The target was the bacterial ECF RNA polymerase sigma factor SigW.

Target sequence: MNDSDEPRPAAIEGQKRELALLVIRCQLGERDALDRMVVDWHASVFRYVASFLQDPREVDEVCQNVWLGVLRGLPRLKERASFAPWLFGIARRSAFDWMRMRYRHAPEEPWPEDIEVTEASDGSTDDPEGLDPNVLEQGLQSLTPLEREVVLLHYFEGLPIDQIGEAIHAPPGTVKSRLHRARRKLRAQFGPFDRGIAP

Starting minibinder sequence: MSSSSSSSKKLKKLVKKLQKKMKNKFKNLPPEEARKQMKKEIEKYLEEFDDEGEKRKAFTIAYKAFIVFRVLKEKD

All structures and binding effects described here came from computation rather than measurement.

The first candidate carried the binder mutations I67Y and K73F, and its predicted binding resembled that of the starting design. In binder helix 3, I67 had rested against target V151, L152, Y155 and F156, and the larger tyrosine exchanged F156 for L140. Binder K73 had touched target I197, whereas F73 only grazed D194. Neither mutation was kept.

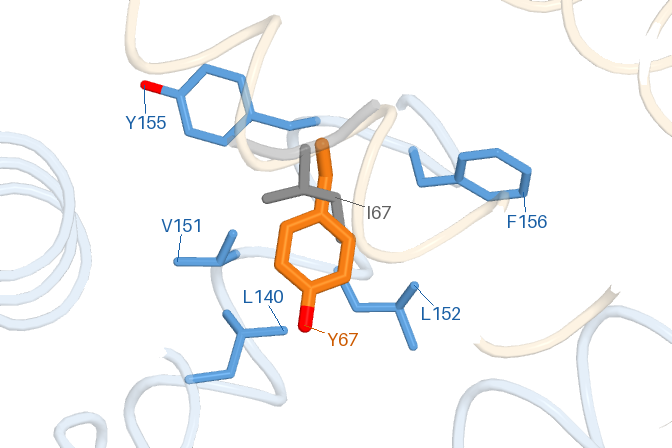
Binder I67Y beside target L140, V151, L152, Y155 and F156, with the old side chain gray, the new one orange and target residues blue. Each close-up shows one of several predicted models, with close polar atoms joined by dashes; only those that persist from model to model count as bonds in the text.

When M1L and K64F were introduced, the modelled complex was tighter. Binder position 1 made no lasting contact in either form. In helix 3, K64 had formed a salt bridge with target E137 while lying against L136 and L140. Phenylalanine gave up the bridge, kept both leucines and reached target G139, L186 and F190, suggesting that this largely nonpolar site suited a ring better than a charge. Both mutations were carried forward in the best design so far.

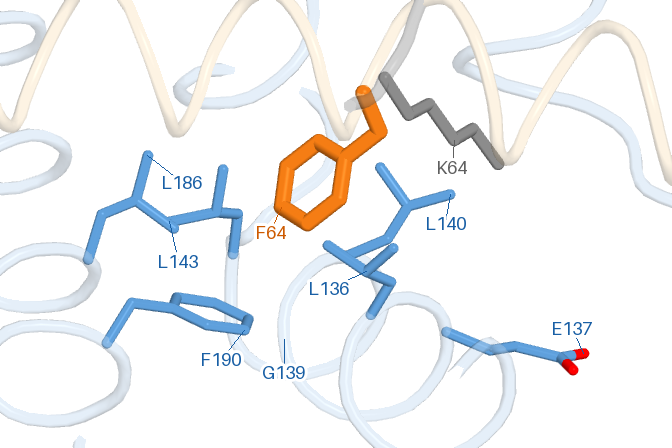
Binder K64F among target L136, E137, L140, L186 and F190.

Placing E52P and F66Y in helix 3 left predicted binding about as it was. Binder position 52 had no stable target contact before or after. Y66 lay against target F156 just as F66 had, and its added hydroxyl found no evident partner. The pair was not retained.

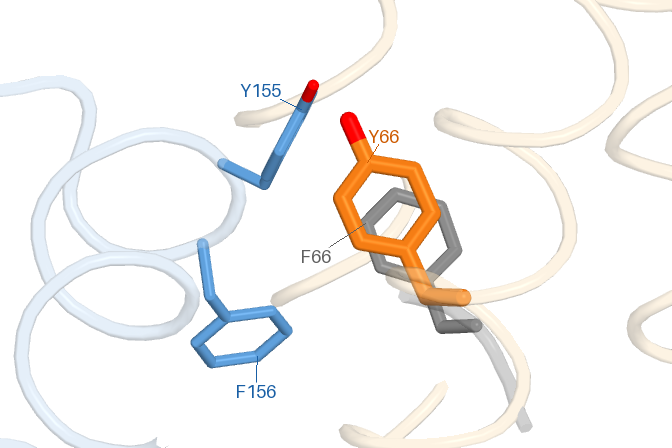
Binder F66Y near target Y155 and F156.

The sequence containing K12A and R35I was predicted to bind about as tightly as the best design so far. In helix 1, alanine preserved the lysine's contact with target P133. In helix 2, I35 still touched target F156 but lacked the arginine's contact with G158 and its hydrogen bond to the Y155 backbone. Binder R70 gained a bond to that backbone, which may have compensated. Neither mutation was adopted.

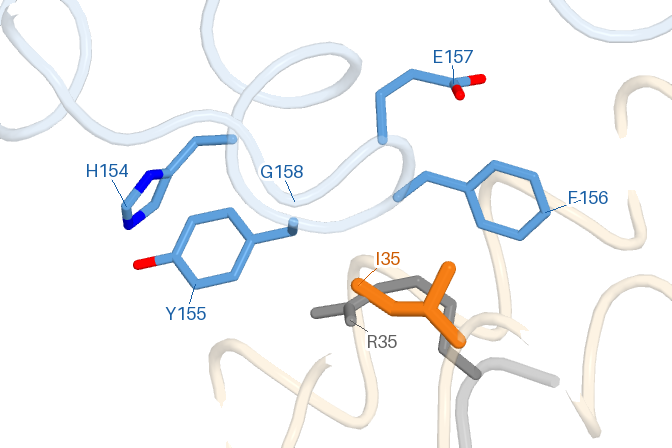
Binder R35I beside target Y155, F156 and G158.

Predicted binding by the R35N and E74H candidate trailed that of the best design so far. N35 hydrogen-bonded to the backbone of target F156 instead of Y155 and lost the arginine's packing. In the binder's tail, H74 kept a backbone hydrogen bond to target R187 and touched D5, but lost the glutamate's hydrogen bond and packing with Y155. Either loss could have mattered, and both mutations were dropped.

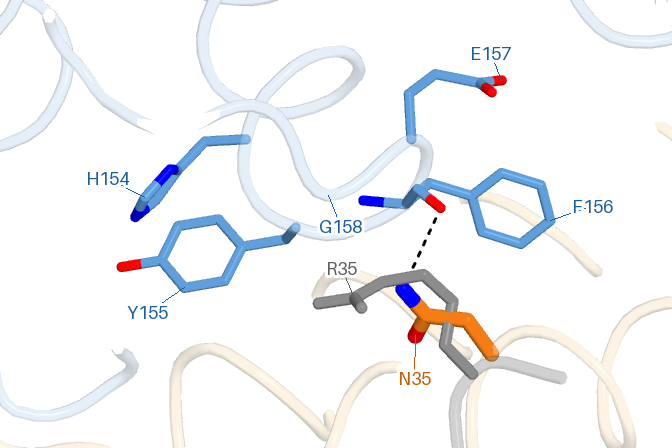
Binder R35N beside target Y155, F156 and G158.

With Q19E, Y63I and D76Q introduced, the modelled complex was about as tight as before. In helix 1, E19 kept a hydrogen bond to the target L131 backbone and added packing against G130, L131 and F193. In helix 3, I63 retained target R47 and F156 but no longer reached L152. The terminal Q76 lost a salt bridge to target R187, while binder E74 gained one. These exchanges may have balanced, and none of the mutations was kept.

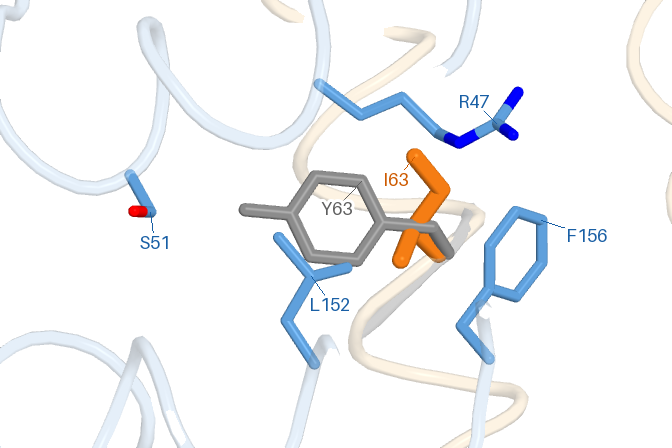
Binder Y63I with target R47, L152 and F156.

The helix 3 mutations R56F and F64K weakened predicted binding. F56 touched target F46 and P56, as the arginine had. K64 recovered its salt bridge with target E137 but lost L136, G139, L186 and F190, and binder I61 and A65 also parted from target L136. The salt bridge appeared to be a poor substitute for nonpolar packing, and the candidate was set aside.

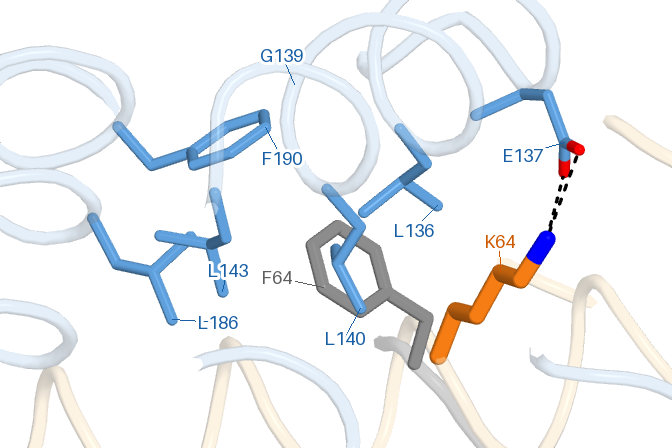
Binder F64K among target L136, E137, L140, L186 and F190.

The sequence containing K12R and V68M was predicted to bind more loosely than the best design so far. R12 preserved the contact with target P133, and M68 in helix 3 kept the valine's contact with target F190 while adding L131. Elsewhere, binder F59 lost touch with target F46. The contacts did not clearly explain the decline, and the pair was discarded.

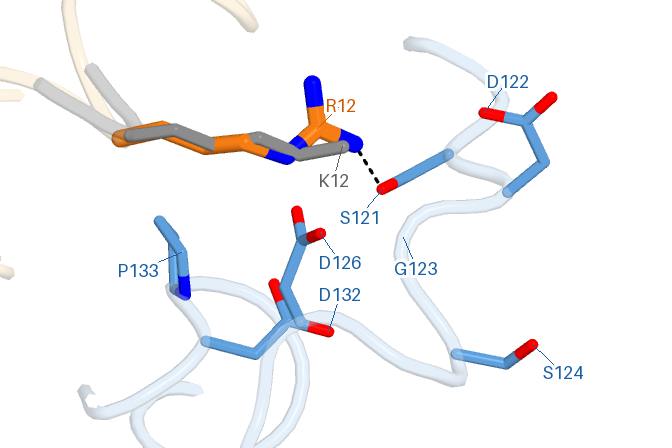
Binder K12R near target D126, D132 and P133.

Computed binding by the P30S and F64L candidate fell short of that of the best design so far. Binder position 30, in a loop, made no lasting contact as either residue. L64 touched target L136, E137 and L140 but did not reach G139, L186 or F190, suggesting that the site called for size as well as nonpolar character. The salt bridge from binder K39 to target E157 also disappeared. Neither mutation was kept.

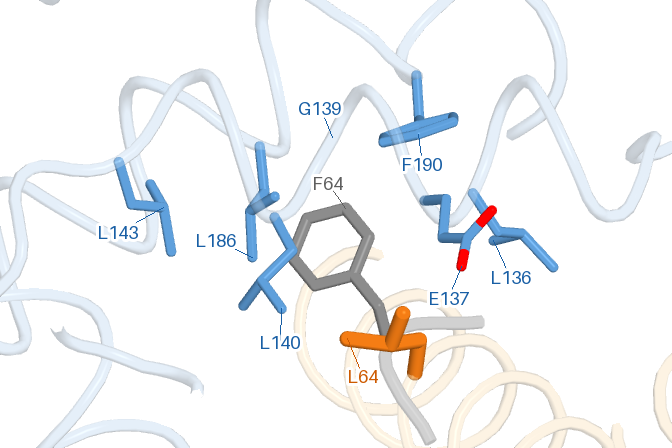
Binder F64L among target L136, E137, L140, L186 and F190.

When R56A and L72G were introduced, the modelled complex was weaker. A56 retained target F46 but lost P56. Binder L72 had rested against target R187, F190 and D194, whereas glycine only brushed F193. Both mutations removed packing from helix 3, and glycine also tends to destabilize helices, so either could have contributed. The candidate was rejected.

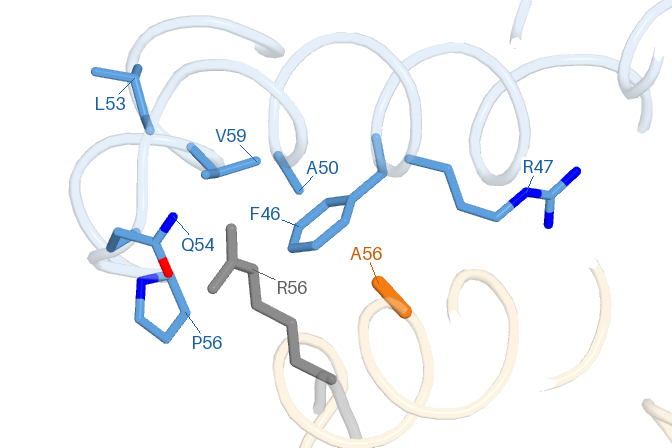
Binder R56A near target F46, Q54 and P56.

Combining K12R in helix 1 with E52P and R56L in helix 3 strengthened predicted binding. R12 stayed against target P133 and added a salt bridge to D132. P52 touched target P56, which the glutamate had not, and sat at the start of the helix, where proline is readily accommodated. L56 kept the arginine's contacts with target F46 and P56 and added Q54. K12R and E52P had each appeared earlier without a gain, which hinted at a role for the leucine or the combination, but no candidate isolated them. All three entered the best design so far.

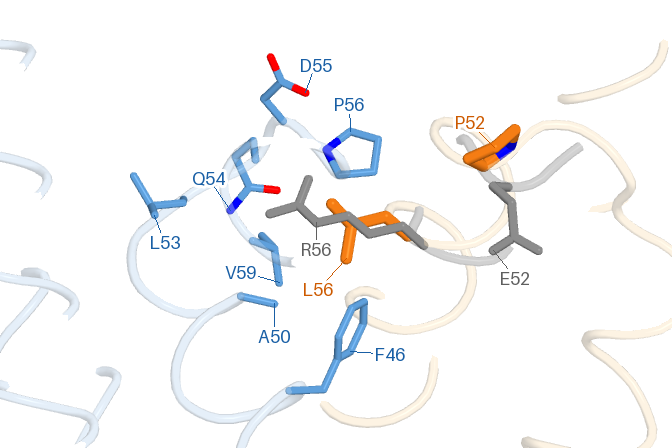
Binder R56L and E52P beside target F46, Q54 and P56.

The sequence containing F64K and V71I was predicted to bind far more loosely. In helix 3, I71 reproduced the valine's contacts with target Y155, R183, L186 and R187. K64 again paired with target E137, but of the phenylalanine's partners it kept only L140. Binder P52 also lost target P56. The decline fitted a preference for the ring at position 64, although the bulkier I71 might have added to it. Both mutations were discarded.

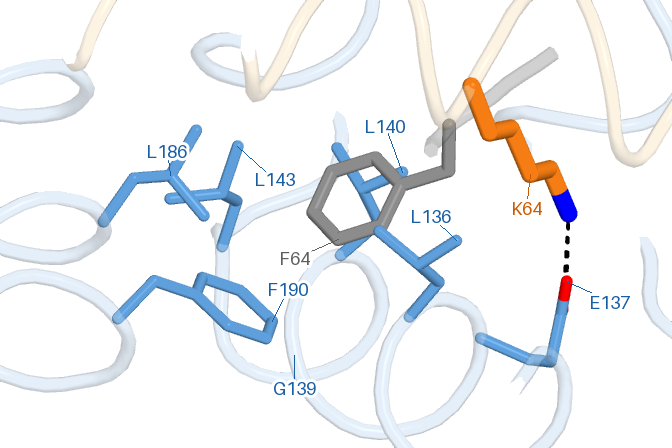
Binder F64K among target L136, E137, L140, L143, L186 and F190.

Predicted binding by the F59Y and Y63I candidate surpassed that of the best design so far. In helix 3, Y59 preserved the ring's packing against target F46 and R47 and added a hydrogen bond to R47. One turn along, I63 kept target F156 and exchanged L152 for R47. A better fit around this target arginine, which offers both a polar tip and a nonpolar stem, was a plausible cause, though the two effects were not separated. Both mutations were carried forward.

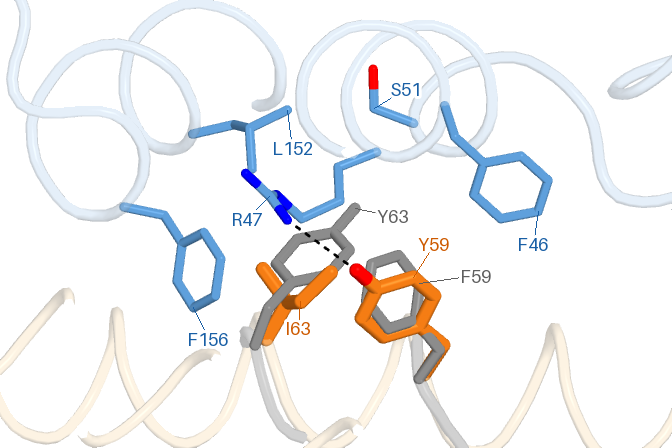
Binder Y63I and F59Y with target F46, R47, L152 and F156.

When K13E and T60K were introduced, predicted binding was little different. Binder position 13, in helix 1, had no stable target contact either way. In helix 3, T60 had only grazed target A50 and L140, while the longer lysine hydrogen-bonded to Q54 and the backbones of A50 and L53. These bonds may merely have replaced bonds to water. The pair was not adopted.

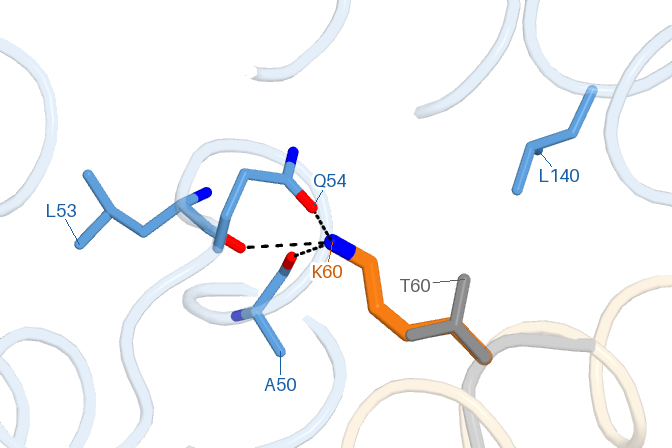
Binder T60K near target A50, L53, Q54 and L140.

A62M in helix 3 and K75G in the tail left computed binding essentially as it was. Neither residue at binder position 62 engaged the target, and glycine removed the lysine's marginal contact with target R187. Binder V15 lost target P133 and L136, and binder E74 lost its backbone bond to R187, without evident cost. Neither mutation was retained.

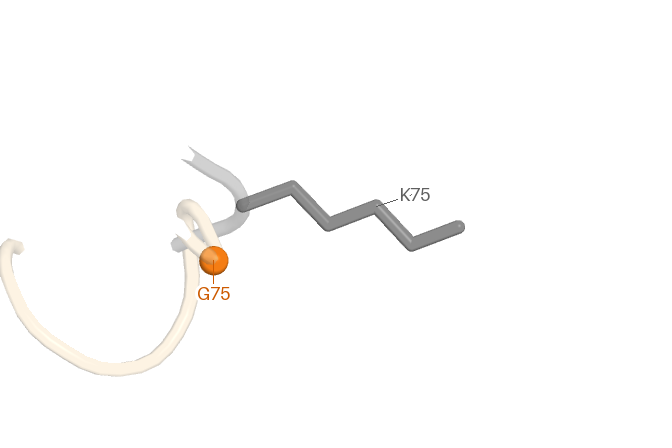
Binder K75G, with no target residue close enough to be drawn.

The sequence containing G53E and K75G was predicted to bind with much the same tightness as the best design so far. Near the start of helix 3, E53 rested against target P56, which glycine had only brushed. Binder position 75 remained at the fringe of target R187. Both sites seemed peripheral, and the mutations were not kept.

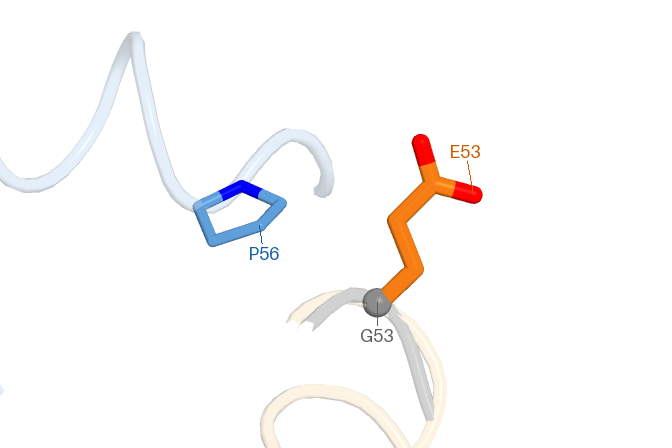
Binder G53E beside target P56.

Modelled binding by the G53D and Y59E candidate resembled that of the best design so far. D53 touched target P56 more fully than glycine but came near the like-charged D55. E59 still lay against target R47, although the tyrosine's hydrogen bond and its contact with F46 were gone. The contacts did not explain why these losses were tolerated, and the pair was not adopted.

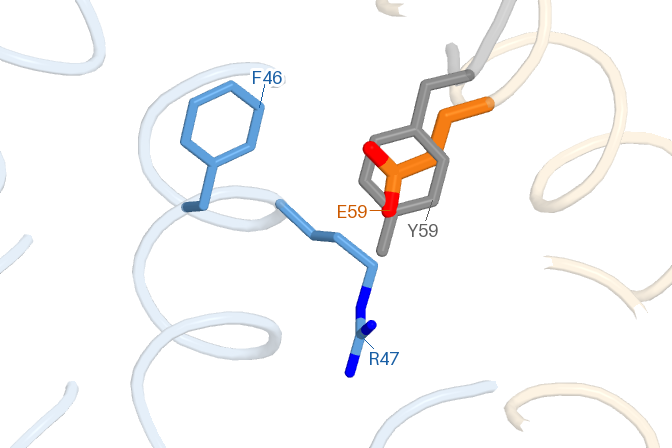
Binder Y59E beside target F46 and R47.

The best design overall carried K12R, E52P, R56L, F59Y, Y63I and K64F, together with M1L. It was predicted to bind far better than the starting design, and its interface was modelled with confidence.

Final sequence: LSSSSSSSKKLRKLVKKLQKKMKNKFKNLPPEEARKQMKKEIEKYLEEFDDPGEKLKAYTIAIFAFIVFRVLKEKD

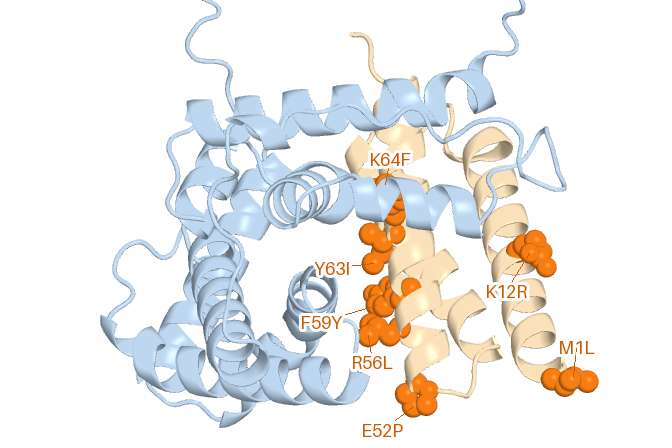
The final complex, with the target pale blue, the binder pale orange and side chains that differ from the start as orange spheres.

The predictions favored a binder whose helix 3 presented a largely nonpolar face to SigW. The clearest preference was for phenylalanine at binder position 64, against target L136, L140, L143, L186 and F190. Every candidate that replaced it with lysine or leucine fared worse, although each carried a second mutation. Early in the helix, the favored combination placed binder P52 and L56 against target P56, with Y59 and I63 around target R47, though glutamate at 59 was tolerated alongside G53D. Further along, the nonpolar binder residues F66, I67, V68, V71 and L72 covered the target surface around Y155, F156, L186 and F190. Polar residues bordered this face, with binder Q19 bonding to the target L131 backbone, K39 to target E157, E74 to target Y155 and R187, and D76 to target R187.

On the less certain evidence of paired mutations, the predictions argued against trimming binder positions 56 and 72 to alanine and glycine, against R35N with E74H, and against V68M with K12R. Extra polar contacts at the margins brought no clear predicted gain, and a salt bridge at position 64 did not appear to be worth the aromatic packing it displaced.